Side-chain requirements for a minibinder against a CopG domain protein

A tryptophan, with its broad aromatic ring, sits beside a glutamate on one helix of the target, a ribbon-helix-helix CopG domain-containing protein from the Terrabacteria group. The binding site also takes in neighbouring loops and a helix near the target's C-terminus. The binder has 73 residues, forming two helices joined by a loop.

Target sequence: MYYVYKRHNKAVAMSTPVTTRLERGVLEAVQRRAARARRSRSDTIAELIRLGLDMLRYPGMTFVDGPAGLRAHIAGTGLDVWEIVTVHRAHRRSEDAVLRHLPQLSRRQLRTALAYWSNHREEIDAVLREQERAPEEWSREVAVSGPTGR

Starting binder sequence: MTLEELKRELAEAKARHEKNMRILDKTADLERERLKGIIDQADIEELARYRKRTARFLYSAKVAKIENKLADS

All structures and binding outcomes here are computed predictions, untested by experiment. Each design is made from the best so far, called the reference, and compared with it. At the start, the binder's first helix lies along target residues Pro135 to Ala143, while its second crosses target Pro67, Trp82, Glu83 and His91.

Introducing leucine 35 to alanine, arginine 53 to glutamate and lysine 65 to asparagine gives looser predicted binding. Binder Arg53 forms a salt bridge with target Glu83 and a hydrogen bond to the Gly78 backbone. Glutamate makes neither and may be repelled. Binder Ala35 also loses target Tyr2, while Asn65 stays against target Ala90.

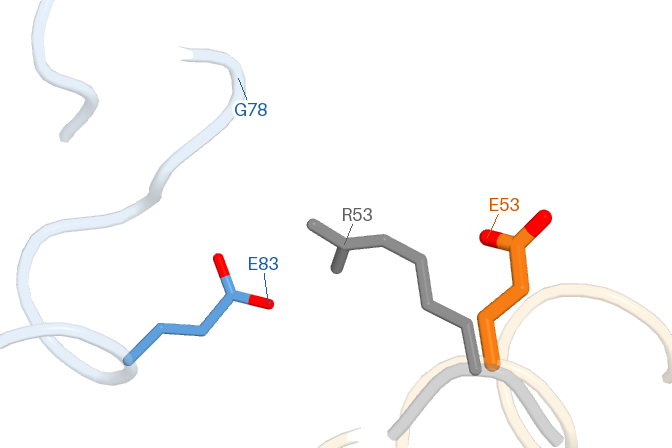
Arginine 53 (gray) to glutamate (orange), with target Gly78 and Glu83 in blue. Here and below, any dashes link polar atoms that lie close in one sampled model; a bond that most other predictions lack is treated as absent in the text.

The design containing arginine 16 to alanine, lysine 19 to arginine and arginine 53 to isoleucine is predicted to bind far more loosely. Both first-helix salt bridges to target Glu136 disappear, even though position 19 stays positive. Isoleucine has no polar group to replace the bonds to target Gly78 and Glu83.

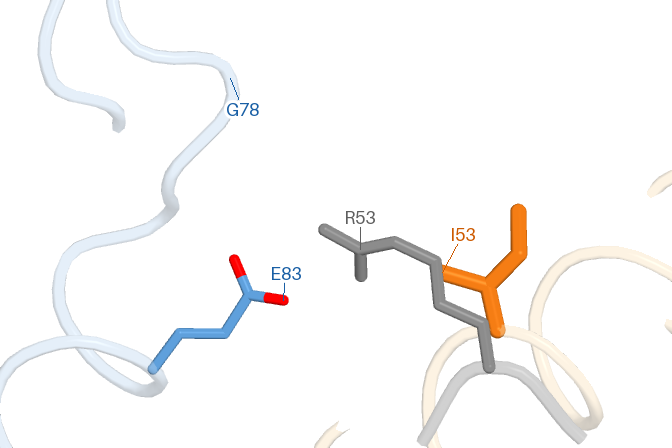
Arginine 53 to isoleucine, with target Gly78 and Glu83.

Editing isoleucine 23 to histidine, leucine 58 to tyrosine and alanine 61 to glutamate makes modelled binding much worse, with no reliable placement on the target. In the reference, binder Ile23 rests on target Pro135 and Glu136, Leu58 meets target Trp82, and Ala61 grazes target Thr86. Larger or more polar groups may not fit these spaces.

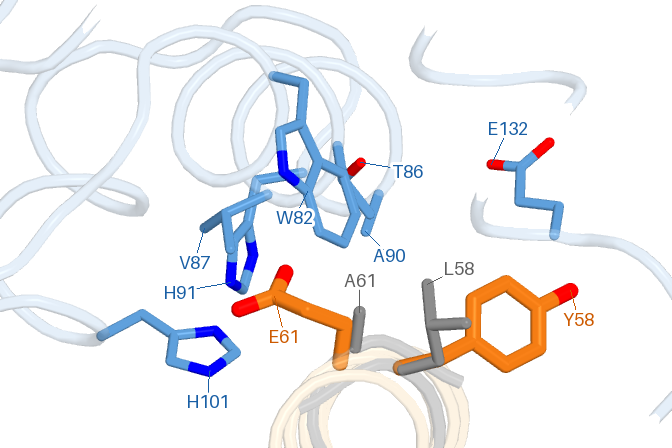
Leucine 58 to tyrosine and alanine 61 to glutamate, overlaid on the reference pose near target Trp82, Thr86 and His101.

Together, isoleucine 39 to leucine, arginine 53 to histidine and asparagine 68 to serine decrease predicted affinity. Histidine hydrogen-bonds to target Glu83 but lacks the salt bridge and the bond to Gly78. The short serine loses hydrogen bonds to target Ala90 and His91, and the loop leucine leaves target Tyr2.

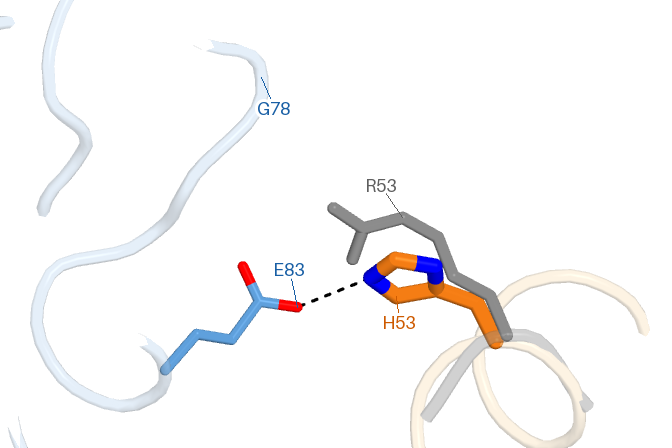
Arginine 53 to histidine, with target Gly78 and Glu83.

If edited by tyrosine 50 to methionine, arginine 51 to asparagine and phenylalanine 57 to arginine, the binder is expected to bind far less strongly. Position 50 gives up target Pro67, Ala68 and Gln131, and position 51 trades target Trp138 for Tyr2 and Tyr3. Binder Arg57 gains a salt bridge to target Glu83, apparently too little to offset the lost packing.

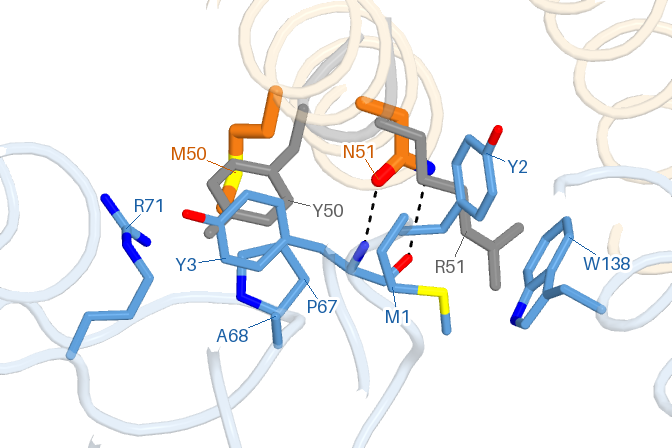
Tyrosine 50 to methionine and arginine 51 to asparagine, with target Tyr3, Pro67, Arg71 and Trp138.

If the binder takes on asparagine 20 to aspartate, threonine 27 to leucine and leucine 35 to phenylalanine, its predicted engagement is enhanced. Position 27 moves from target Trp138 and Ser139 to Trp138 and Val142, a hydrophobic pair that plausibly suits leucine. Binder Asp20 sits near the like charge of target Glu136, and Phe35 leaves target Tyr2 to graze Val142. All three edits enter the reference, their separate contributions unknown.

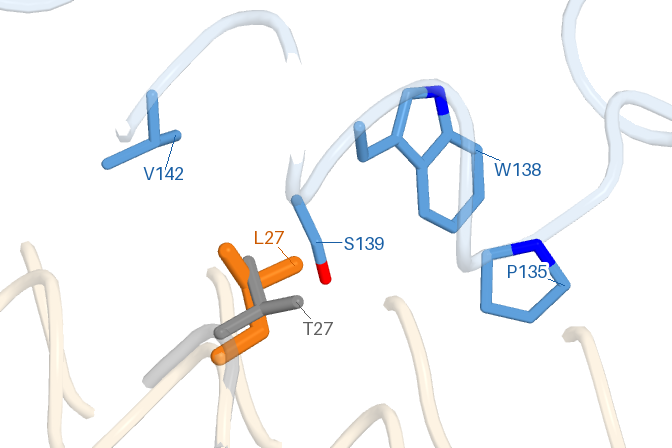
Threonine 27 to leucine, with target Trp138, Ser139 and Val142.

Introducing leucine 24 to phenylalanine, isoleucine 39 to valine and arginine 51 to methionine loosens predicted binding. Binder Leu24 touches target Pro135 and Trp138, whereas phenylalanine keeps only Pro135. The shorter valine loses target Tyr2 and Tyr3. Methionine preserves contact with target Trp138, so the visible packing losses lie at the other two positions.

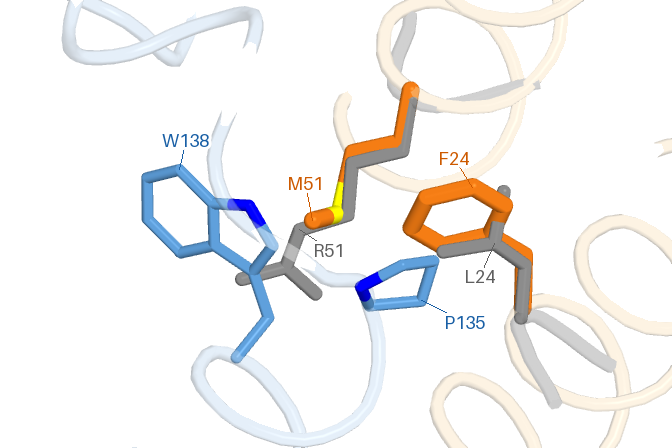
Leucine 24 to phenylalanine and arginine 51 to methionine, with target Pro135 and Trp138.

The design containing leucine 30 to valine, tyrosine 50 to valine and serine 60 to leucine is predicted to bind much more loosely, and its position becomes uncertain. Valine probably cannot match the reach of binder Tyr50 across target Pro67, Arg71 and Gln131. Leucine cannot reproduce serine's hydrogen bond to target His101, and the side chain facing target Val142 and Ala143 is shortened.

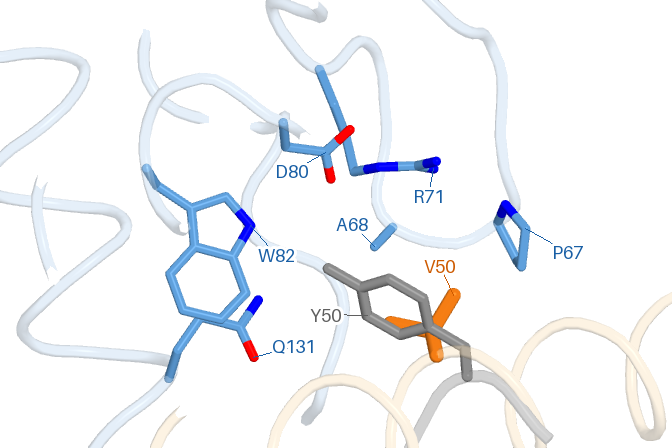
Tyrosine 50 to valine, with target Pro67, Ala68, Arg71 and Gln131.

Editing arginine 34 to glutamine, leucine 47 to asparagine and alanine 64 to threonine makes computed binding far worse. Glutamine keeps a hydrogen bond to the target backbone at Val142 but loses the one at Ser145. Asparagine retains target Pro67 but not Tyr3, and binder Tyr50 leaves target Pro67 and Ala68 for new hydrogen bonds. Threonine's added packing against target Ala90 and His91 does not appear to compensate.

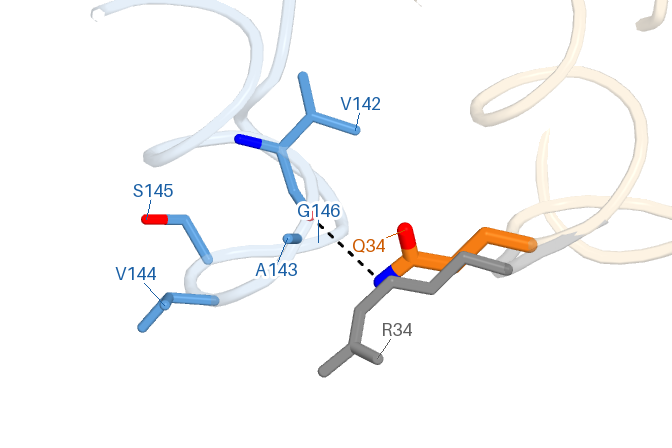
Arginine 34 to glutamine, with target Val142 through Gly146.

Within the binder, lysine 52 to leucine, phenylalanine 57 to leucine and lysine 65 to glutamate increase predicted affinity, and all are carried forward. Binder Leu57 covers target Glu83, Thr86 and Val87 as phenylalanine does. Position 52 has no stable contact either way, and position 65 eases away from target Ala90. These contacts do not explain the gain, though a new hydrogen bond from binder Tyr50 to target Arg71 may contribute.

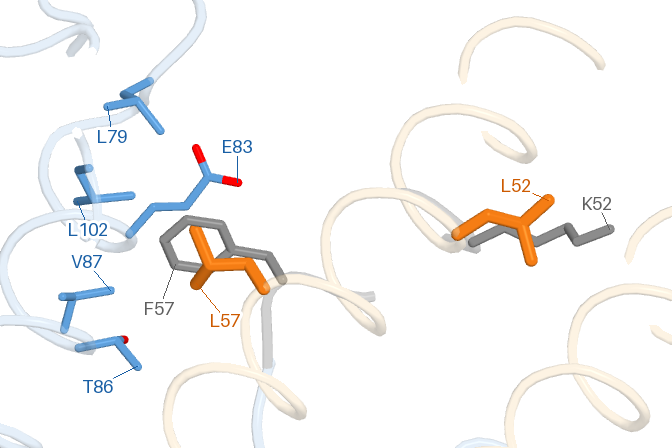
Phenylalanine 57 to leucine and lysine 52 to leucine, with target Glu83, Thr86 and Val87.

If edited by leucine 27 to threonine, leucine 30 to alanine, threonine 54 to alanine and alanine 64 to valine, the binder is expected to bind about as strongly. Packing around target Val142 thins, binder Ala54 still meets target Trp82, and Val64 adds target Ala90 to its His91 contact. Losses and gains may cancel, and the reference stands.

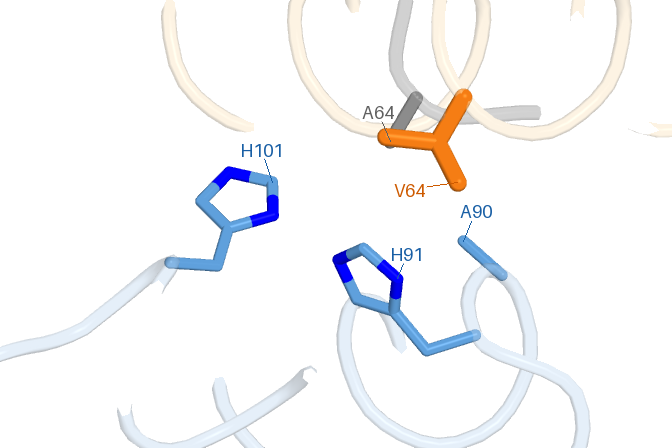
Alanine 64 to valine, with target Ala90, His91 and His101.

If the binder takes on arginine 34 to tyrosine, tyrosine 50 to valine and leucine 57 to tryptophan, its modelled engagement is severely impaired. Tryptophan reaches further, to target Leu79, Trp82 and Leu102. However, position 34 exchanges its bonds to the target backbone for packing, and valine forfeits hydrogen bonds to target Arg71, Asp80 and Trp82. Extra surface seems a poor substitute for these polar contacts.

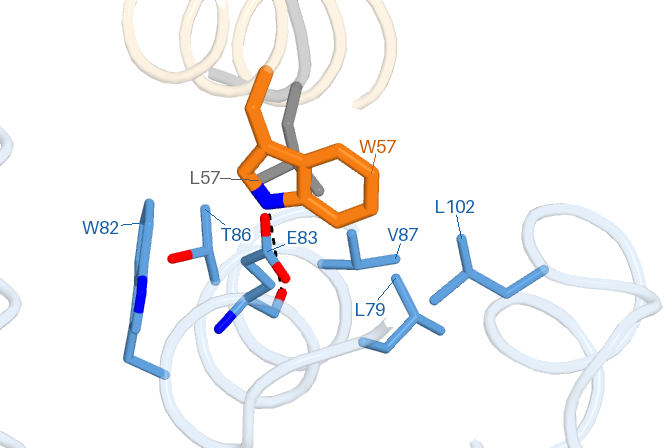
Leucine 57 to tryptophan, with target Leu79, Trp82, Glu83 and Leu102.

Introducing leucine 58 to aspartate, serine 60 to tryptophan and lysine 69 to glutamate gives far looser predicted binding and no dependable bound structure. Judging from the reference, aspartate would bring a charge near target Trp82, and tryptophan could crowd target His101, where serine forms a hydrogen bond. Binder Lys69 only brushes target Arg92.

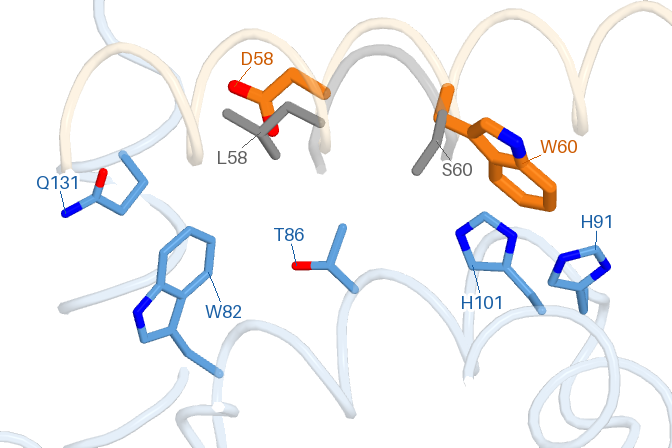
Serine 60 to tryptophan and leucine 58 to aspartate, with target Trp82, Thr86 and His101.

The design containing leucine 24 to methionine, leucine 27 to tyrosine, phenylalanine 35 to tryptophan and threonine 54 to tryptophan is predicted to bind much more loosely. Binder Trp54 extends beyond target Trp82 to Thr86, Gln131 and Glu132, but the first helix loses ground. Position 24 leaves target Pro135 and Trp138, position 27 leaves Val142, and position 35 leaves Pro147. The added bulk may prevent both helices from seating together.

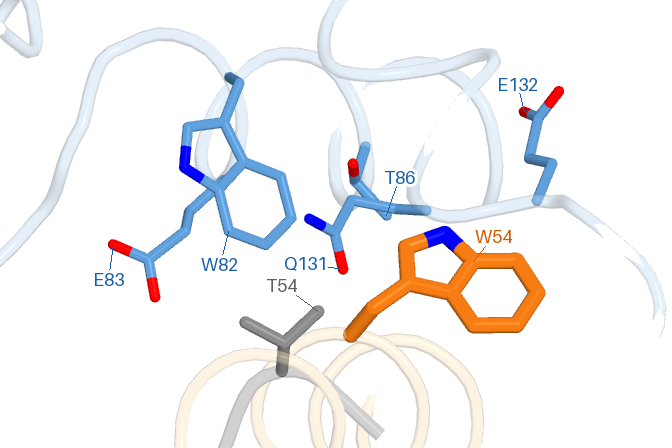
Threonine 54 to tryptophan, with target Trp82, Thr86, Gln131 and Glu132.

Editing isoleucine 23 to valine, arginine 34 to lysine, isoleucine 39 to lysine and alanine 55 to glycine makes computed binding better, and this design becomes the reference. Binder Lys34 keeps arginine's hydrogen bonds to the target backbone at Val142 and Ala143 and adds both the backbone and side chain of Ser145. Its compact ammonium group plausibly suits the oxygens exposed at this helix end. Valine preserves packing on target Pro135 and Glu136, while positions 39 and 55 make no lasting contact.

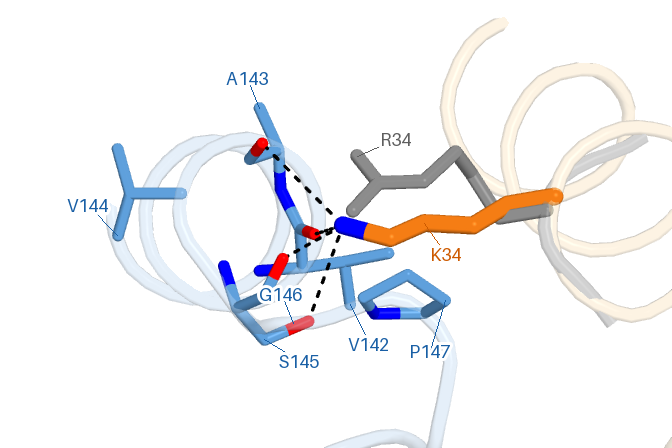
Arginine 34 to lysine, with target Val142, Ala143 and Ser145.

Together, lysine 7 to glutamate, lysine 26 to glutamate, glutamate 31 to methionine and leucine 70 to phenylalanine decrease predicted affinity. Only position 31 consistently touches the target, at Val142, both before and after. Binder Leu58 loses target Trp82, but the edited residues' own contacts offer no explanation.

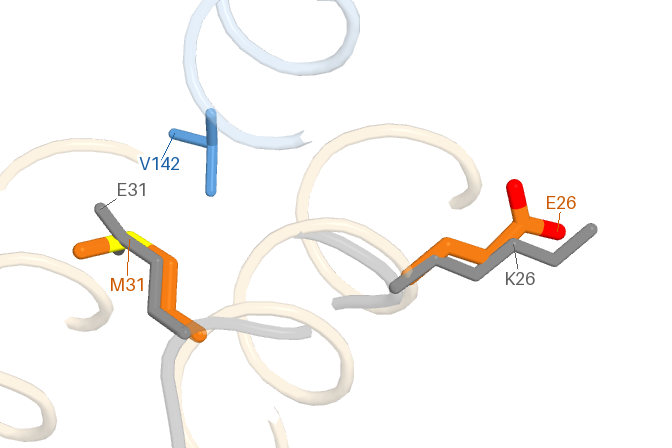
Glutamate 31 to methionine and lysine 26 to glutamate, with target Val142.

If edited by leucine 27 to tyrosine, leucine 30 to phenylalanine, lysine 34 to arginine and leucine 47 to glutamine, the binder is expected to bind less strongly. Tyrosine keeps target Trp138 and Val142, but positions 30 and 34 disengage, and glutamine only skims target Pro67 and Ala68. Since arginine at 34 forms hydrogen bonds in earlier designs, its failure here may reflect the nearby rings.

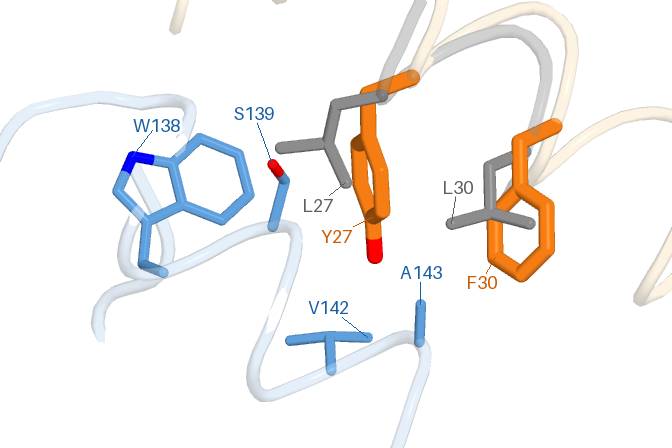
Leucine 27 to tyrosine and leucine 30 to phenylalanine, with target Trp138, Val142 and Ala143.

If the binder takes on leucine 27 to phenylalanine, leucine 47 to alanine, leucine 58 to alanine and alanine 64 to leucine, its predicted engagement is greatly impaired, and no trustworthy arrangement emerges. The alanines probably remove packing against target Pro67, Ala68 and Trp82, while the larger residues may crowd target Trp138 and His91.

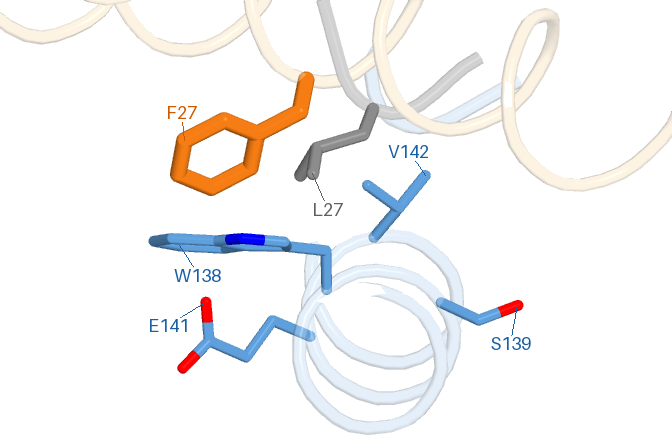
Leucine 27 to phenylalanine, with target Trp138, Ser139 and Val142.

The best design overall is the reference that introduces binder Lys34, and it is predicted to bind far better than the start. It also carries Asp20, Val23, Leu27, Phe35, Lys39, Leu52, Gly55, Leu57 and Glu65.

Final binder sequence: MTLEELKRELAEAKARHEKDMRVLDKLADLEREKFKGIKDQADIEELARYRLRTGRLLYSAKVAEIENKLADS

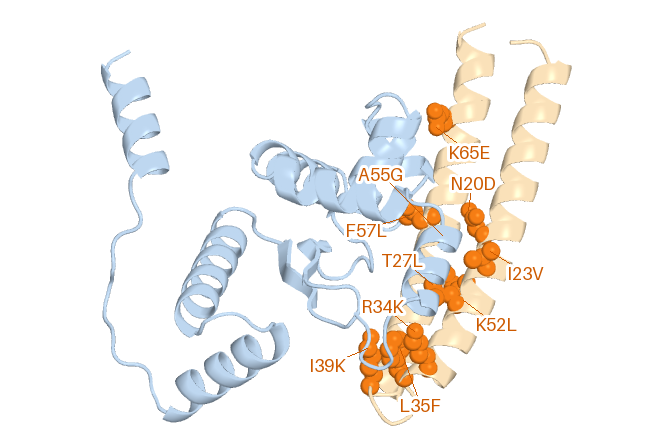
The final complex, with the target pale blue, the binder pale orange and side chains that differ from the start as orange spheres.

Because the edits come in groups, preferences at single positions are inferences. On the binder's first helix, the predictions favor aliphatic side chains at 23, 24, 27 and 30 along target Pro135, Trp138 and Val142, although one design tolerates smaller residues at 27 and 30. They also favor Lys19 opposite target Glu136 and Lys34 donating hydrogen bonds to the end of that target helix.

On the second helix, the predictions favor binder Tyr50 for packing and hydrogen bonds around target Arg71, and Arg53 for bridging target Gly78 and Glu83. Leucines suit positions 47, 57 and 58, against target Pro67, Val87 and Trp82 respectively, while binder Ser60 and Asn68 supply polar partners for target His101 and His91. They disfavor replacing binder Tyr50, Arg53, Leu58 or Ser60, placing aromatic rings at 24, 27 or 30, and adding tryptophan at 54 or 57 while giving up established contacts elsewhere.